# Fitting a minibinder around a loop tyrosine of a DUF1540 protein

A tyrosine next to a glycine in a surface loop is the landmark of this site on the DUF1540 domain-containing protein from Aminipila. Every structure and outcome here comes from computation, and none has been measured in an experiment.

Target: MPALQCTVVPCSYNEKGCCCRPSIQVKGQTAHVSTDTACQSFAEKTQNQMISGVQYHSPNQSLSVDCDAHRCVYNKDQKCSAESVAINYGYSGTECSSFKQS

Starting binder: SRLRRRRRIERFVRDLYRAFEAHEKLGERVDMNEFYERIAGMSSEERLELVDELEKRLPKKFARPLSNLIRVISALDPEFAMLYAEKLAAQ

Computed backbone of the complex, before any changes:
């Protein structure tokens, strides 16, 4: 399971650079560069006020990363095999900054 | 000091503009983490001045990535978010 660092402060699951979810989904089926990817598990904090009682309260240092970015060198059977993954709130929104095209 | 504050904002605006231009022209990745760390060291009033300068000086083609940056600042700083909303309402 990759170590995760996430700078998406607007996300309800973000806590001090970690993610409170046990797994995330990265969308990037047609991605050629990192900015073509996105965290599909992103939930903006204003939306999160409507979902009180969510179980995900403890930040994880490592978690399961499901990913459909088949052009990424780290993609193994729709799973990320990288040692670490960085998710940033970048130029176009959420992105996997660890994306590396084969 | 106000001079140091103004110089910090000027350097930020210059650095952000260069990064956005490099992305658009060369496809280079923008390291937004560097900018978020610099913003973390600012006061709410300094962040408001920064955003005002960015809105005035960045080309319109960067409106979306600027909006994303403002969204991050608003999420980390509720006082900034309130002041920014008040500023918009006064226009």
């Amino acid at each position: 399971m990759p170590a995760l660092q996430c700078t998406v402060v607007p996300c309800s699951y973000n806590e001090k650079g970690c993610c409170c979810r046990p797994s995330i989904q990265v969308k990037g089926q047609t991605a050629h560069v990192s900015t073509d990817t996105a965290c599909q598990s992103f939930a903006e904090k204003t939306q999160n006020q409507m979902i009180s009682g969510v179980q995900y309260h403890s930040p994880n240092q490592s978690l399961s990363v499901d990913c459909d970015a088949h052009r990424c060198v780290y993609n193994k059977d729709q799973k990320c095999s990288a040692e670490s993954v960085a998710i940033n709130y970048g130029y176009s929104g959420t992105e996997c900054s660890s994306f590396k095209q084969s | 000091s106000r001079l140091r504050r103004r110089r910090r904002i000027e350097r930020f605006v210059r650095d952000l503009y260069r990064a956005f231009e490099a992305h658009e022209k060369l496809g280079e990745r923008v390291d937004m983490n560097e900018f978020y760390e610099r913003i973390a060291g600012m006061s709410s009033e300094e962040r408001l001045e920064l955003v005002d300068e960015l809105e005035k000086r960045l080309p319109k083609k960067f409106a979306r990535p600027l909006s994303n940056l403002i969204r991050v600042i608003s999420a980390l700083d509720p006082e900034f978010a309130m002041l920014y909303a008040e500023k918009l309402a006064a226009q």

That tyrosine is the target's Y91. The 91-residue helical binder surrounds it with F20, H23, V30 and P65, and hydrogen-bonds to it through E24. Binder helix 4 also lies across the target's Y89, P10 and V9. Each variant is compared with the parent sequence, meaning the best design so far.

## Helix 4 and the binder loop

N68F/R71L is predicted to bind more tightly. On helix 4, N68 hydrogen-bonds to the backbone of target Y91, and R71 to target Y89. Both bonds go: F68 rests against target Y89, S92 and G93, while L71 meets P10 and E44. Nonpolar packing seems to outweigh the lost bonds, though neither edit can be credited alone. Both carry forward.

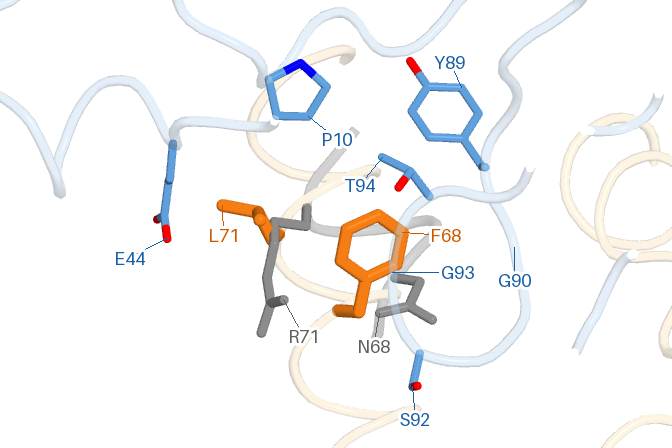
N68F/R71L, with old side chains gray, new ones orange, and target residues including P10, E44, Y89 and G93 blue. Each close-up shows one of several predicted models, with close polar atoms joined by dashes; the text goes by what most predictions agree on, which may be fewer bonds.

R29M weakens predicted binding and is dropped. This binder loop arginine lies against target V33, and the methionine variant cannot be placed reliably. The position may prefer a side chain with a polar end.

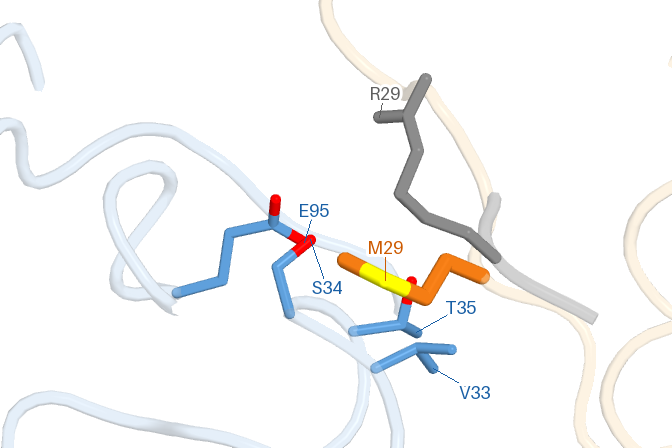
R29M, overlaid on the parent's pose, near target V33, S34, T35 and E95.

F68N/V72L is also expected to bind more weakly. It removes the ring beside target Y89, S92 and G93 and enlarges a valine that touches Y89. Lost packing or crowding could be responsible, but the binding geometry is uncertain.

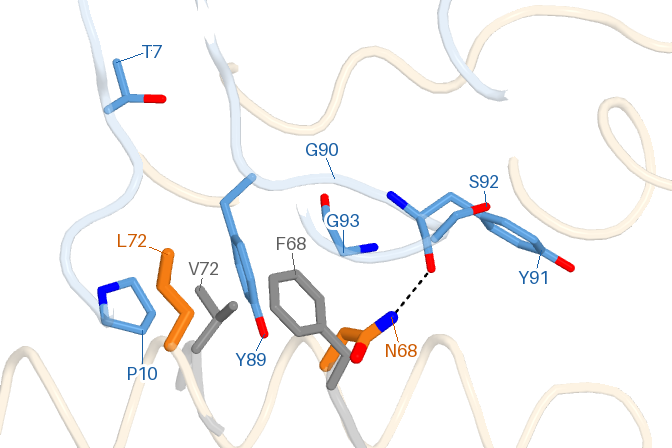
F68N/V72L near target P10, Y89, S92 and G93.

With F68L/L71M, predicted binding is far weaker. No dependable pose shows what becomes of the contacts with target Y89, G93 and P10. Both replacements are nonpolar, which suggests that shape matters as well as hydrophobicity.

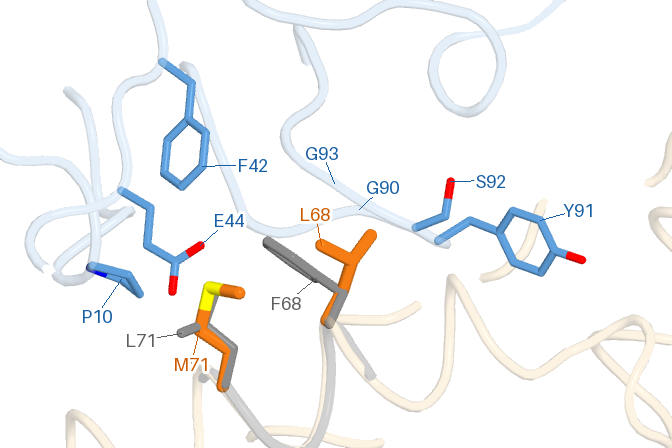
F68L/L71M, overlaid on the parent's pose, near target P10, F42, E44 and G93.

## Helices 1 and 2 and the loop between them

L16M is predicted to bind more tightly and joins the parent sequence. Neither side chain at this helix 1 position keeps a steady hold on the target, so the contacts do not explain the gain.

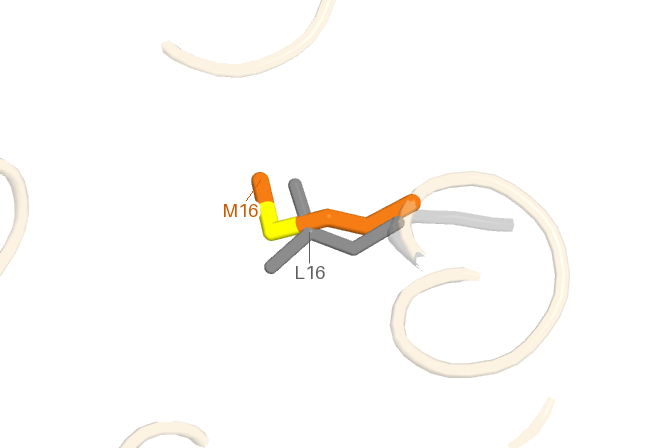
L16M, with no target residue close enough to draw.

H23Q makes modelled binding far weaker. The parent's histidine sits against target T35 and Y91 and hydrogen-bonds to D36. Glutamine can form hydrogen bonds too, so the flat ring may be what is missed, although the variant has no reliable pose to confirm it.

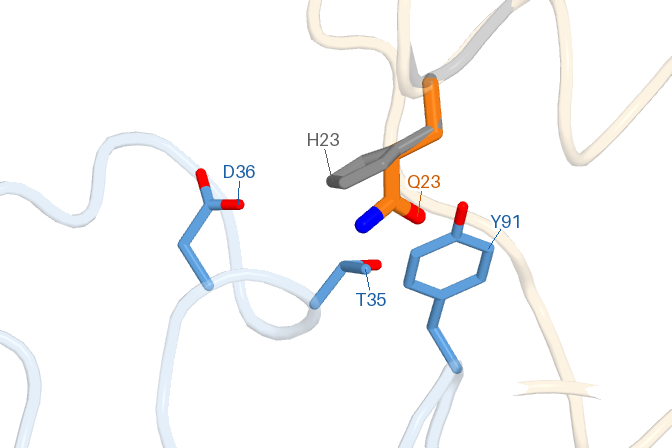
H23Q, overlaid on the parent's pose, beside target T35, D36 and Y91.

M32G is computed to bind more weakly. The helix 2 methionine covers target G90 and Y91, whereas glycine makes a backbone hydrogen bond with Y89. Contacts appear at target T7, V9 and P10, but the binder loop lets go of V33 and T35, apparently a poor exchange.

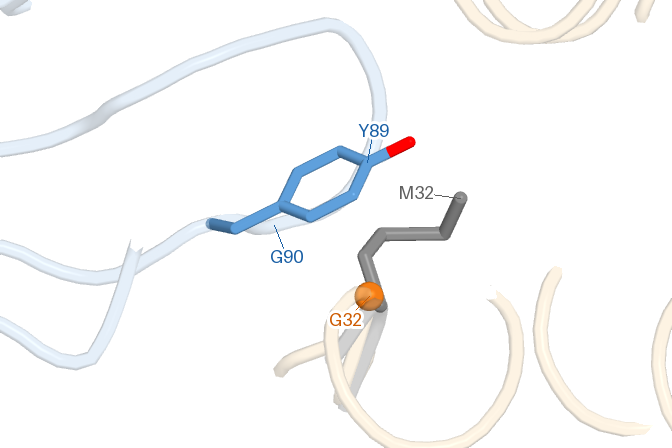
M32G beside target Y89 and G90, with the old binder overlaid on the new pose.

R29Y tightens predicted binding and is kept. Where arginine leans on target V33, tyrosine only grazes V33, S34, T35 and E95. Elsewhere, binder F68 trades target Y89 for F42, and binder P65 leaves S92. The benefit may come from how the whole binder settles.

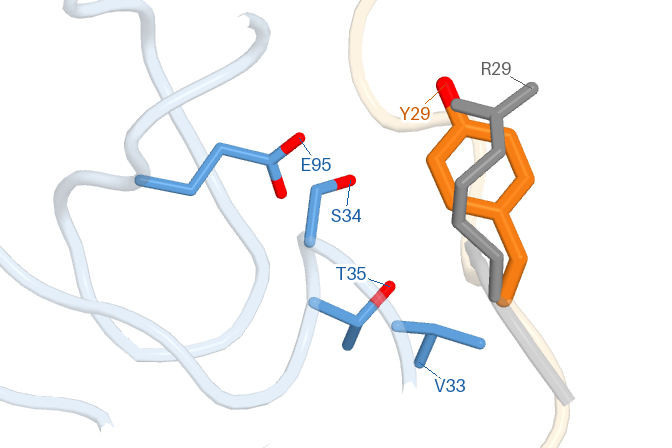
R29Y near target V33, S34, T35 and E95.

G27N/V30M is predicted to bind far more weakly. In the parent's loop, G27 brushes target V33, while V30 rests on T35 and bonds to it through the backbone. The variant's placement is uncertain, but losing a flexible glycine or a compact valine could distort this loop.

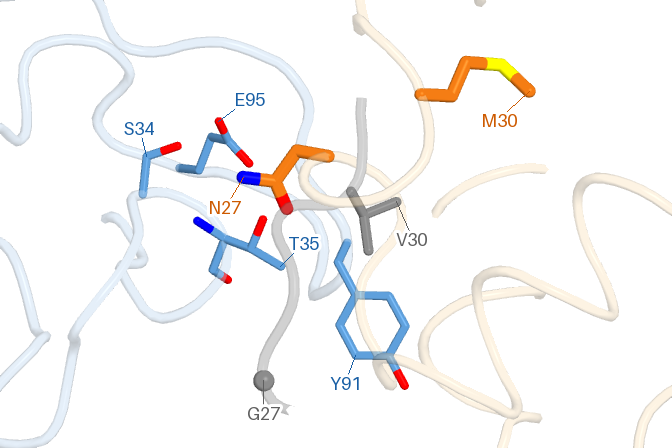
G27N/V30M, overlaid on the parent's pose, near target S34, T35, Y91 and E95.

## The helix 4 face and its surroundings

L76I leaves predicted binding about the same, so leucine stays. Both isomers touch target V9, which seems indifferent to where they branch.

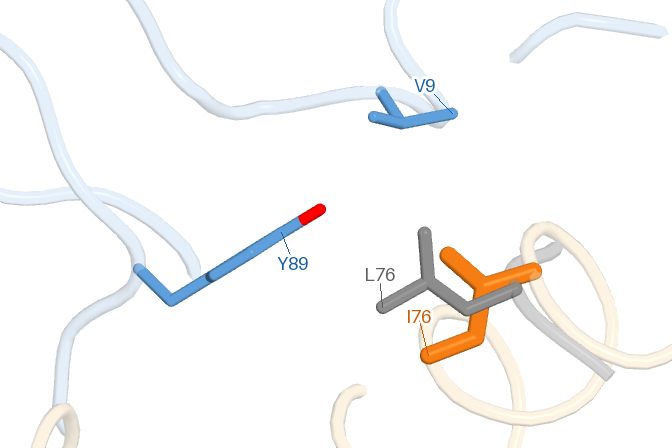
L76I beside target V9 and Y89.

A22E/S74K is expected to bind more tightly, and both edits carry forward. They put charges on helices 1 and 4 at positions with no lasting target contact before or after, so the contacts offer no explanation.

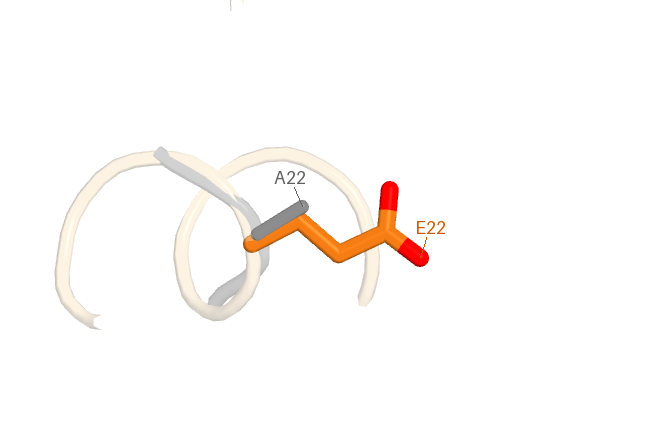
A22E, with no target residue close enough to draw.

F68N/L71F lowers predicted affinity. N68 regains its bond to the backbone of target Y91 but gives up F42 and G93, while F71 spreads over target P10, F42, E44 and Y89. Binder Y29 engages target T35 and E95, yet binder H23 and V30 both lose T35. The new contacts seem not to repay those losses.

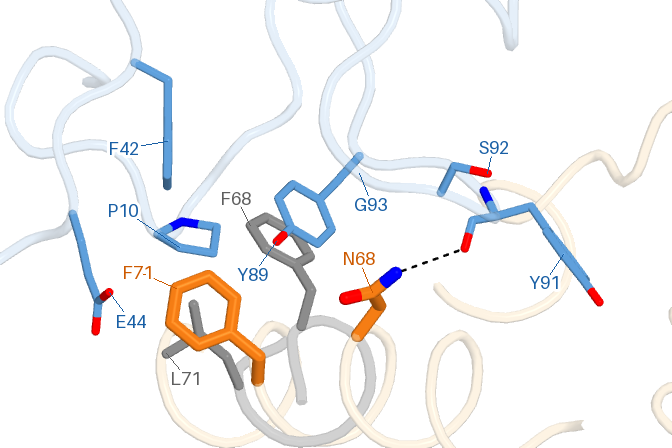
F68N/L71F among target P10, F42, E44, Y89 and Y91.

For Y29K/M32F, the prediction is far weaker binding. K29 only skims target S34, and F32 covers G90 and Y91 as methionine does. Contacts form at target S92, but binder V30 loses both T35 and Y91. A displaced loop is a plausible cause, and either edit could produce it.

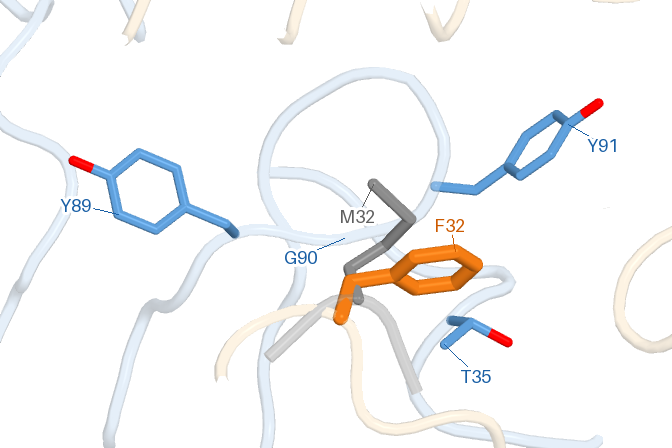
M32F beside target T35, Y89, G90 and Y91.

L71M alone is predicted to bind more weakly. Both residues touch target P10 and E44, so the contacts do not separate them. The branched, less flexible leucine may simply fit better.

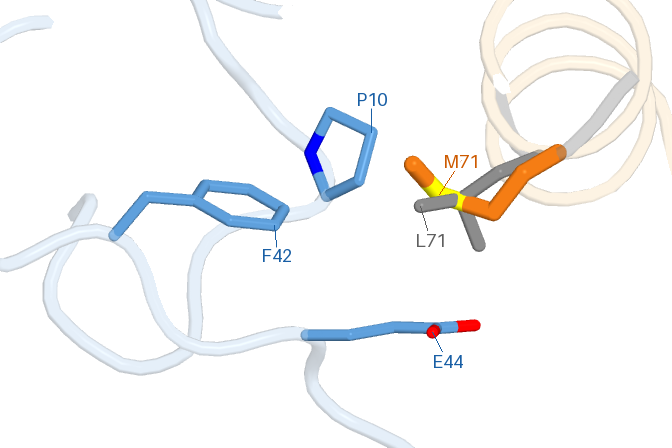
L71M beside target P10, F42 and E44.

M32N/A75M weakens computed binding sharply. It puts a short polar residue where methionine covers target G90 and Y91, and a long one where alanine meets P10. Without a trustworthy pose, lost packing and crowding are both only possibilities.

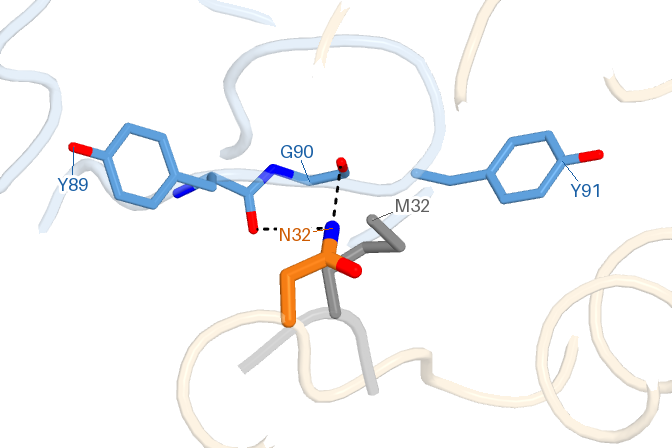
M32N beside target Y89, G90 and Y91.

## The edges near target V9 and V33

E28K/L76V is predicted to bind more tightly and becomes the parent sequence. Binder residue 28 reverses its charge while still only grazing target T35, and the smaller V76 keeps the contact with V9. Lysine might suit acidic target residues such as D36 and E95, but the unchanged contacts single out neither edit.

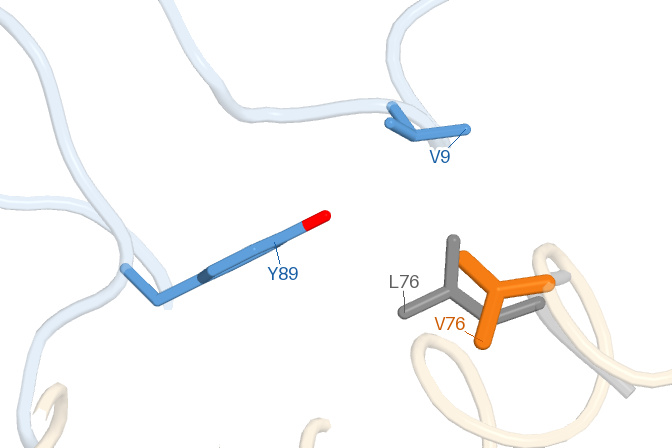
L76V beside target V9 and Y89.

Y29I brings a large drop in predicted affinity. Isoleucine settles on target V33, replacing tyrosine's light touch across V33, S34, T35 and E95. Together with R29M, this suggests that purely nonpolar side chains suit this mostly polar patch poorly.

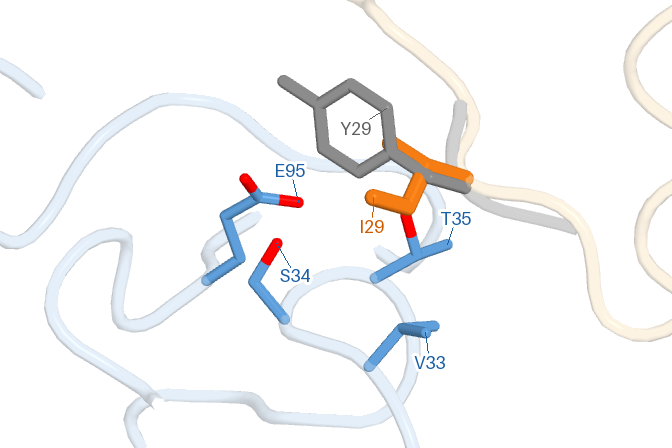
Y29I near target V33, S34, T35 and E95.

L71T/V76M is modelled to bind far more weakly. T71 still reaches target P10 and E44, though with less nonpolar surface. M76 has no steady contact with V9, and binder A75 loses P10, so this part of helix 4 appears to loosen.

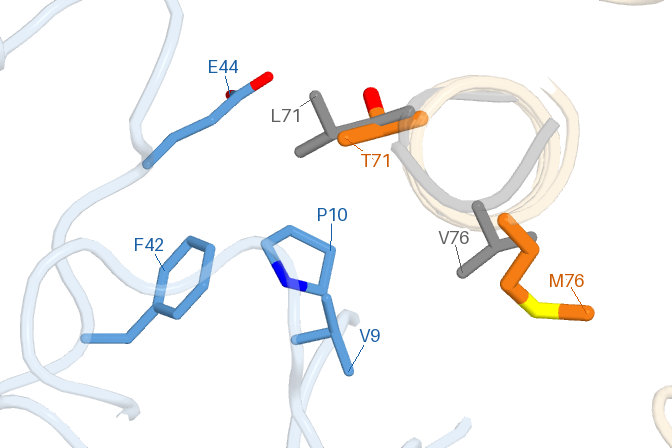
L71T/V76M near target V9, P10, F42 and E44.

## The whole interface

The best design carries L16M/A22E/E28K/R29Y/N68F/R71L/S74K/L76V. It is predicted to bind far more tightly than the starting binder, with a confidently modelled interface.

Final binder: SRLRRRRRIERFVRDMYRAFEEHEKLGKYVDMNEFYERIAGMSSEERLELVDELEKRLPKKFARPLSFLILVIKAVDPEFAMLYAEKLAAQ

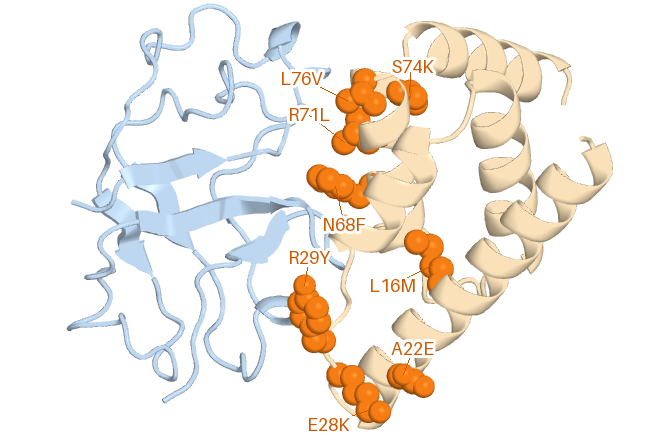
The final complex, with the target pale blue, the binder pale orange, and side chains that differ from the start as orange spheres.

The predictions favor enclosing target Y91 with binder F20, H23, V30, M32 and P65, plus a hydrogen bond from E24. Histidine at 23 and methionine at 32 are worth keeping, as is the backbone bond from binder V30 to target T35, which several variants with weaker predicted binding lose. At binder position 29, tyrosine fares best of the residues tried.

On helix 4, the predictions favor nonpolar side chains of particular shapes: an aromatic ring at 68 against target F42, Y89 and G93, leucine at 71 against P10 and E44, and compact residues at 72, 75 and 76 against Y89, P10 and V9 respectively. They disfavor methionine at 71, methionine or isoleucine at 29, and edits that gain contacts elsewhere while pulling binder V30 off target T35.